User: The target is a TerB family tellurite resistance protein from unclassified Bacteroidales, possibly a single domain of it: MEDYILREIDRIGELLLKIARKLGLLDGDTPDYSLADVKGEFDRESLPFDLETVLSQENPVWYLVATAGLSDHALESFIEILFHSDLAEDRKAALLKDALAYLDGKGYFSIQLHSLVSD

The starting design is a 72-residue minibinder: SRREIRKMERLLERLKDLVLARLKAQGDPKKMEEVLAVHERFMARARAAEVKQLSRIKKEYVAALEEIVNRN

Structure prediction before any mutation:
Amino acid sequence: MEDYILREIDRIGELLLKIARKLGLLDGDTPDYSLADVKGEFDRESLPFDLETVLSQENPVWYLVATAGLSDHALESFIEILFHSDLAEDRKAALLKDALAYLDGKGYFSIQLHSLVSD
Amino acid sequence: SRREIRKMERLLERLKDLVLARLKAQGDPKKMEEVLAVHERFMARARAAEVKQLSRIKKEYVAALEEIVNRN
């Protein structure tokens, strides 16, 4: 009833989970993929945003939520996919910081993203 | 290996402490009890797990805590 409507609404989130599975992120092993692999999967799934465009933004997190319309869970998936790529470590830290700040600001406490903060 | 299990235990402990601090600041002892119950169950699972199961255990733990913390 409402379940299939909710799935239709968060299609970007579903596509990002599909991509995470294909890249091996959801397996028990350490994933080994590059930013180019991520771009290839994003292009293959016809996501409504271009990875280079997102990463060129002054605030990529704001672009994703305000322009691309990512749900909270889709944002979490996007950040985790990039976190396990070969993106520069300072870029990963900035994305993580910005995503946590955004989610905290709307009252959503993301344990998933906090789990990525260094040991 | 045993090192990976100890790393997972430390991660789960850190996440529990972080969540409990937030719930204490909100004054929500019922949610704190729920978190502790979930935490005990998942720590037992992690200690008994094979390394290949740890990723799934982490995901389920995160989902369980997020449901509690973000519930209305």

Where do they meet?

Model: Binder helices 1 and 3 lie against the target's stretch from Asp104 to Val117, covering Phe109, Ile111, His114 and Ser115 with mostly hydrophobic side chains. All structures and effects on binding here are computed, not measured.

User: What does Leu11His do in helix 1?

Model: It is computed to be unfavorable, so the starting design remains the reference, the best so far and the basis for the next mutation. Histidine still rests on target Ser115, but binder Leu15 leaves target Ile111, and binder Lys58 loses its hydrogen bond to Ser115. The polar ring may unsettle nearby packing.

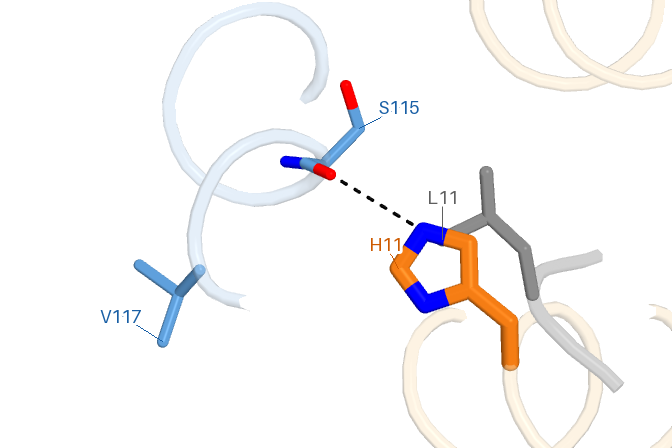
Leu11His beside target Ser115 and Val117, with the old side chain gray, the new one orange and target residues blue. Here and below, any dashes link polar atoms that lie close in one sampled model; the text follows the consensus of the predictions, so the two can differ.

User: And Arg14Phe?

Model: The computed effect is neutral, and the reference stands. Arginine's hydrogen bond to the target's Val117 backbone disappears, and phenylalanine finds no lasting partner. The binder shifts, bringing its Asp17 and Leu20 onto the target, which may offset packing lost at its Leu11 and Leu15.

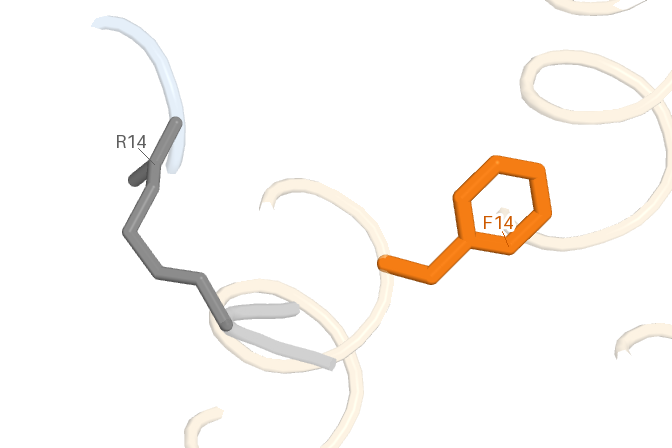
Arg14Phe, with the old binder laid onto the new pose.

User: What about Lys59Arg, in helix 3?

Model: This design is computed to be favorable and becomes the reference. Lysine only grazes target Leu25 and Leu26, whereas arginine hydrogen-bonds to the Leu25 backbone, lies against Leu26 and forms a salt bridge with target Glu80. Its longer reach and branched, charged tip plausibly let it span loop and helix.

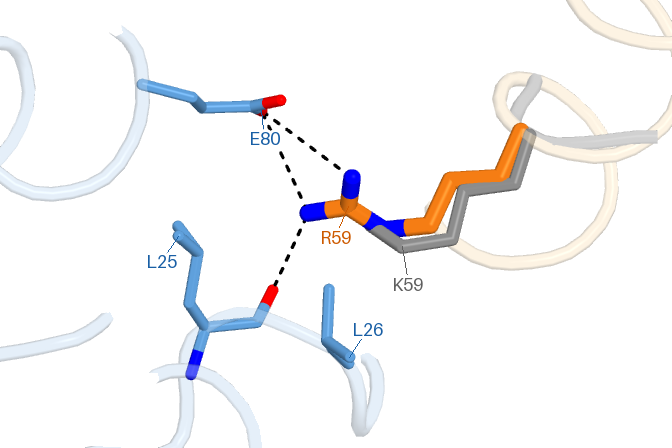
Lys59Arg with target Leu25, Leu26 and Glu80.

User: How does Leu18Thr fare in helix 1?

Model: It is computed to be unfavorable and is dropped. Leucine touches target Phe109 and His114, while threonine keeps only Phe109, probably because it is too short to cover both rings.

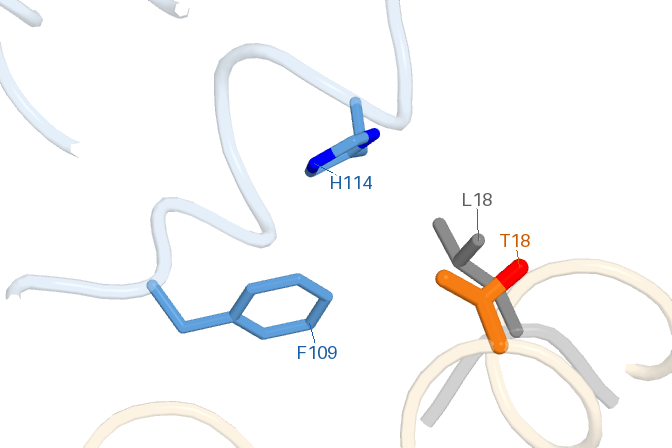
Leu18Thr with target Phe109 and His114.

User: And Leu18Pro?

Model: Proline is computed to be strongly unfavorable, so leucine stays. It loses target His114 and scarcely reaches Phe109, while binder Arg14 and Leu15 lose contacts with target Val117 and His114, respectively. Lacking a backbone amide hydrogen, proline likely distorts the helix and displaces its neighbors.

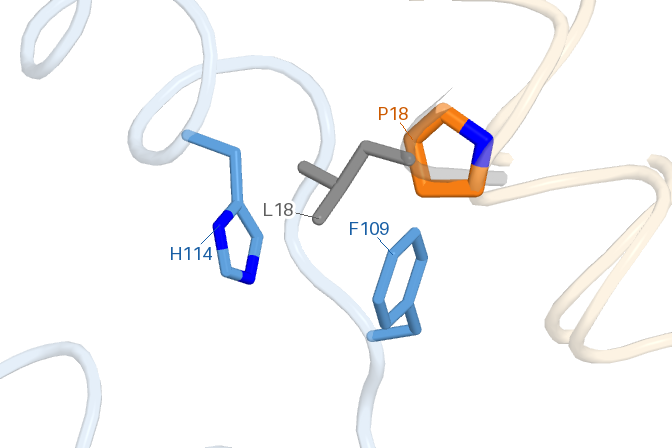
Leu18Pro with target Phe109 and His114.

User: What does Ala21Lys change?

Model: The mutation is computed to be neutral and is not kept. Neither side chain makes a persistent target contact from this spot on helix 1.

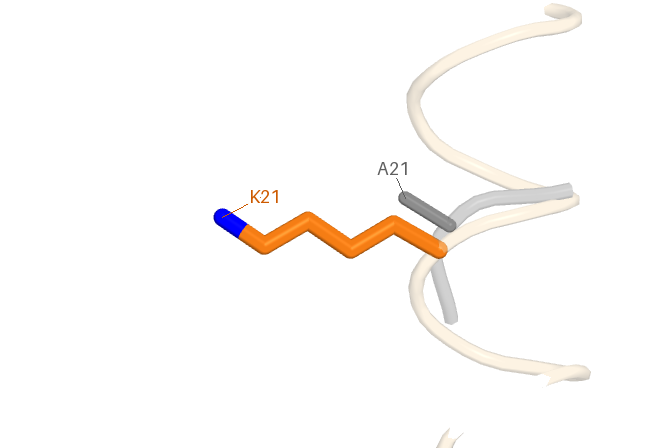
Ala21Lys on the binder.

User: What about Val69Tyr, near the end of helix 3?

Model: Computed to be favorable, it joins Arg59 in the reference. Both side chains lie against target Phe109, which an aromatic ring may cover better. Binder Arg10 gains a salt bridge with target Asp119, and binder Lys58 a hydrogen bond to the target's Ser115 backbone. Meanwhile, binder Leu15 leaves target Ile111, and binder Glu66 loses hydrogen bonds to target Tyr108 and Ile111, so the benefit may reflect a wider readjustment.

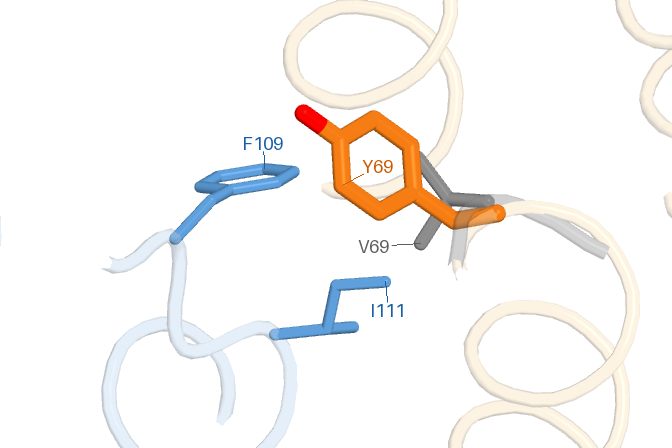
Val69Tyr with target Phe109 and Ile111, the old binder laid onto the new pose.

User: What happens with Arg59Pro?

Model: Its computed effect is neutral, and arginine stays. Proline gives up the hydrogen bond to target Leu25 and the salt bridge to Glu80 without replacing them. The contacts do not explain why this costs so little, given arginine's earlier benefit.

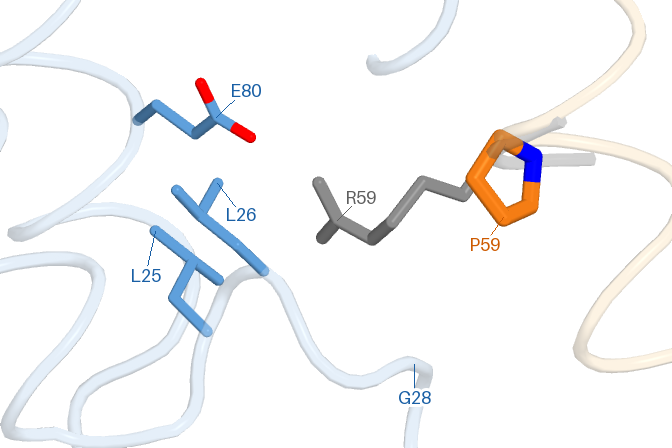
Arg59Pro with target Leu25, Leu26, Gly28 and Glu80.

User: And next door, Lys58Tyr?

Model: This design is computed to be strongly unfavorable and is discarded. Lysine rests on target Ser115 and hydrogen-bonds to its backbone. With tyrosine, the binder cannot be placed reliably, so there are no trustworthy new contacts to explain the result.

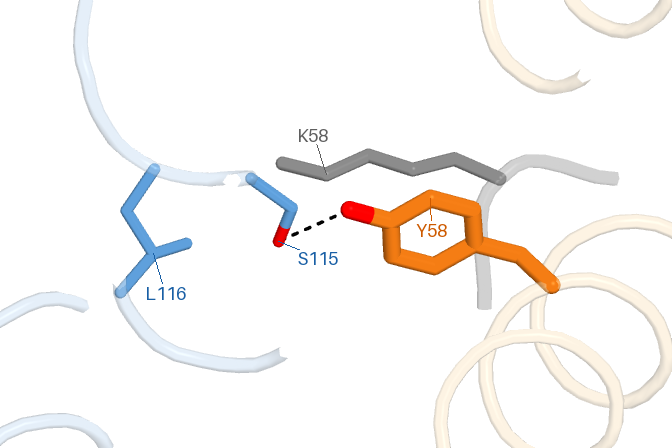
Lys58Tyr with target Ser115 and Leu116.

User: How about Val62Arg, in the middle of helix 3?

Model: It comes out as neutral in the computation, so valine remains. Valine sits against target Ile111 and Gln112. Arginine keeps Gln112 and trades Ile111 for a salt bridge to target Glu80 and a hydrogen bond to Ser115. These polar gains may only repay the lost packing and the cost of stripping water from a charge.

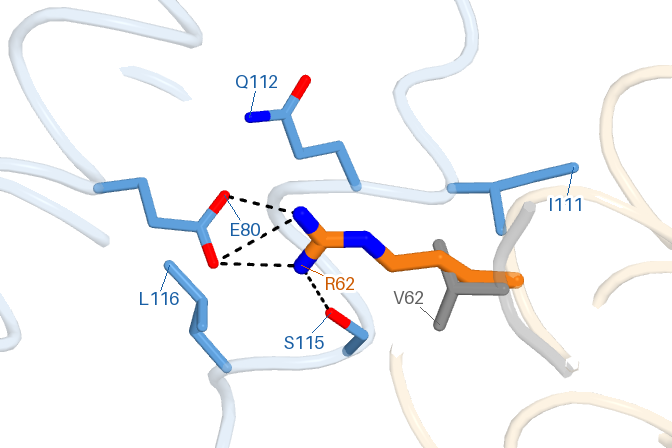
Val62Arg with target Glu80, Ile111, Gln112 and Ser115.

User: And Leu65Phe, one turn along?

Model: It is computed to be neutral, leaving the reference unchanged. Either hydrophobic side chain meets target Ile111, and the larger ring finds no additional partner.

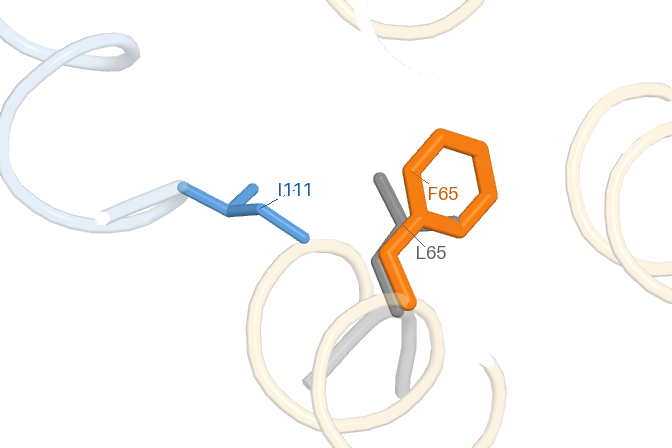
Leu65Phe with target Ile111.

User: Back in helix 1, what does Leu18Tyr do?

Model: Tyrosine is computed to be unfavorable and is not adopted. Like leucine in this reference, it contacts target His114, and binder Arg14 even gains a salt bridge with target Asp119, so the contacts leave the loss unexplained. Together with threonine and proline, it suggests a preference for leucine's nonpolar, helix-friendly shape.

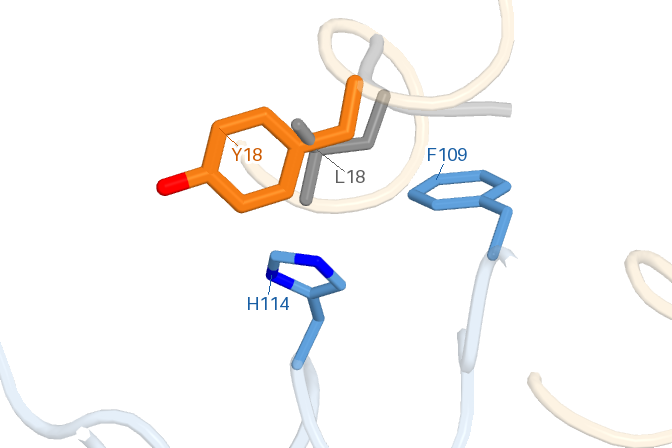
Leu18Tyr with target Phe109 and His114.

User: What about Leu15Phe?

Model: The computed effect is strongly unfavorable, so leucine is retained. Phenylalanine keeps target Ser115 but exchanges His114 for Ile111, and the binder shifts. Although helix 3 gains contacts, binder Arg10, Leu11 and Arg14 lose links to target Asp119, Ser115 and His114, respectively. The ring seems too bulky for helix 1 to stay seated.

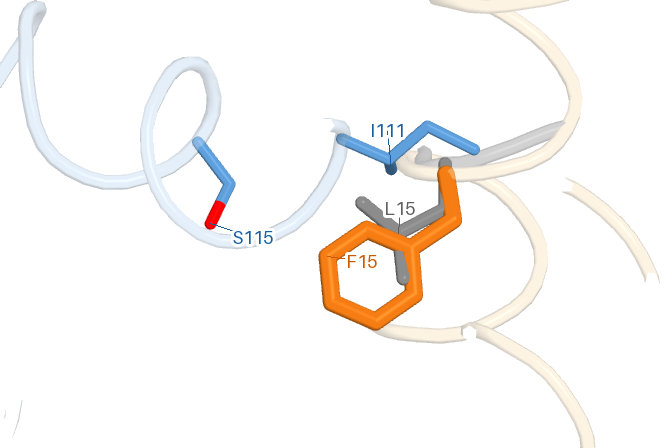
Leu15Phe with target Ile111 and Ser115, the old binder laid onto the new pose.

User: And Ser55Tyr, early in helix 3?

Model: This mutation is computed to be favorable and enters the reference. Serine merely brushes target Gly28 and Thr30. Tyrosine lies against target Asp29, Thr30, Pro31 and His84 and hydrogen-bonds to the Leu25 backbone. A broad ring with a polar tip appears to suit this loop, outweighing binder Lys58's lost hydrogen bond to target Ser115.

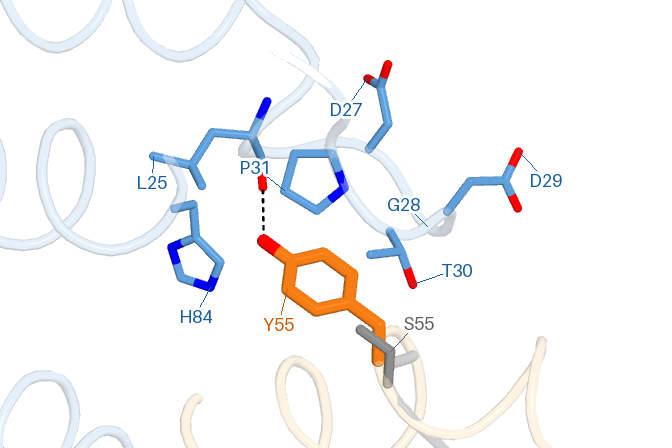
Ser55Tyr with target Leu25, Asp27 through Pro31, and His84.

User: What does Glu66Asn do?

Model: It is computed to be neutral, and glutamate stays. Asparagine keeps the contact with target Ile111 and removes a negative charge near target Glu76, but binder Tyr55 loses touch with target His84. Any relief from repulsion may be small or offset.

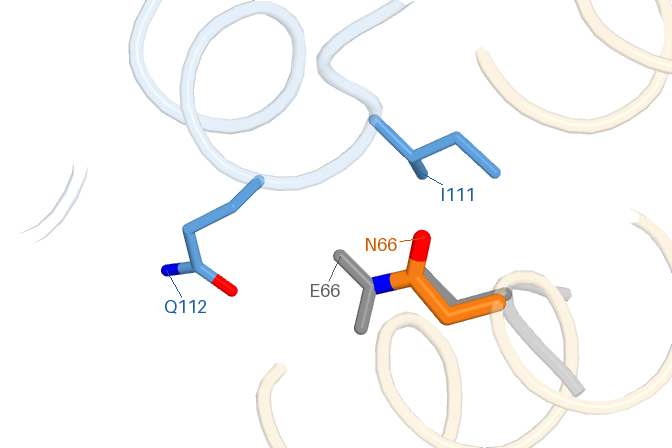
Glu66Asn with target Ile111 and Gln112.

User: How does Val62Leu fare?

Model: This design is also computed to be neutral and is set aside. Leucine keeps target Ile111 and swaps Gln112 for Ser115, while binder Tyr55 loses target His84. The added bulk seems only to redistribute packing.

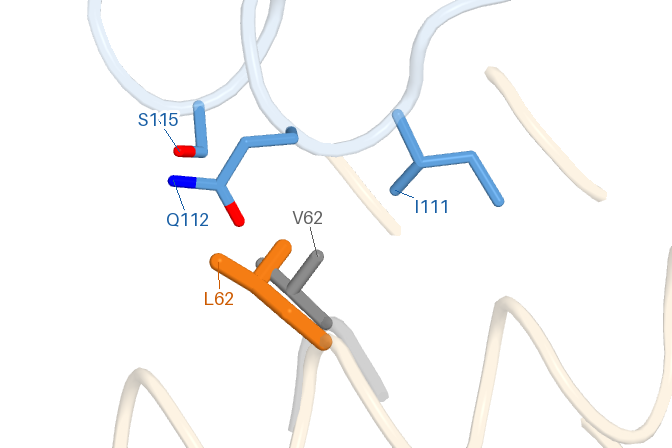
Val62Leu with target Ile111, Gln112 and Ser115.

User: And Arg59Gln?

Model: The computed outcome is neutral, so the reference holds. Glutamine loses the packing against target Leu26 and the Glu80 salt bridge, only skimming Glu80 and Gln112. Binder Tyr55 gains target Gly28 but loses its hydrogen bond to Leu25. As with proline, arginine's contacts appear dispensable in these later designs.

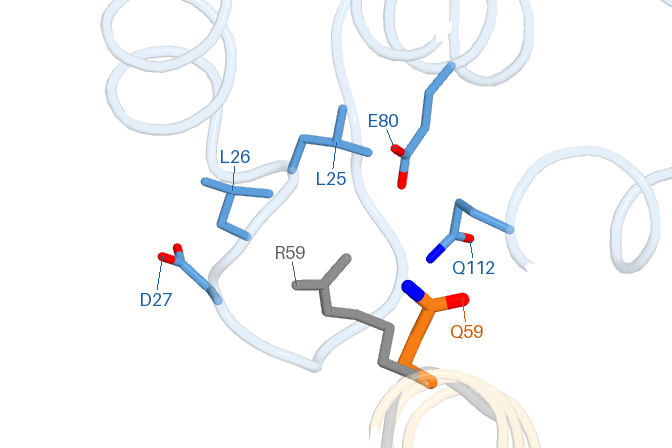
Arg59Gln with target Leu25, Leu26, Glu80 and Gln112.

User: Which design is best overall?

Model: The one carrying Lys59Arg, Val69Tyr and Ser55Tyr is computed to be strongly favorable relative to the start, with a confidently predicted interface. Its sequence is: SRREIRKMERLLERLKDLVLARLKAQGDPKKMEEVLAVHERFMARARAAEVKQLYRIKREYVAALEEIYNRN

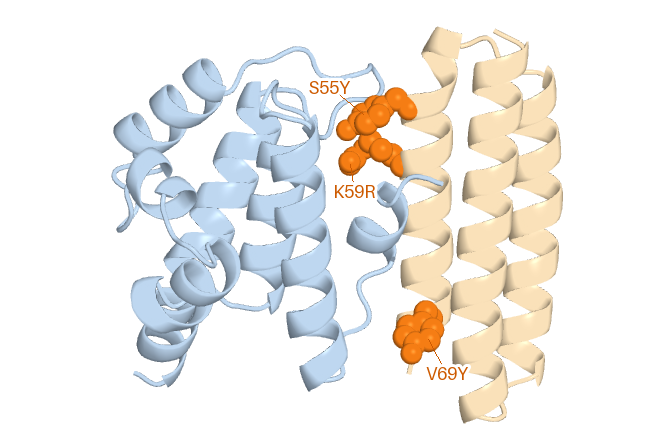
The final complex, with the target pale blue, the binder pale orange and the mutated Tyr55, Arg59 and Tyr69 as orange spheres.

User: What does this target want from a binder?

Model: The predictions favor a hydrophobic face over target Phe109, Ile111, His114 and Ser115, built from binder leucines at 11, 15 and 18, Val19, Val62, Leu65 and a tyrosine at 69. Around it, binder Arg10 and Arg22 pair with target Asp119 and Asp104, though neither is tested by mutation. They also favor reaching the target's Leu25 to Pro31 loop with a tyrosine at binder position 55. Arginine is preferred to lysine at 59, but its salt bridge does not appear essential.

Binder positions 14, 21, 62, 65 and 66 tolerate the substitutions tried without predicted gain. The changes to avoid, by these predictions, are histidine at 11, threonine or tyrosine at 18, and above all proline at 18, phenylalanine at 15 and tyrosine at 58.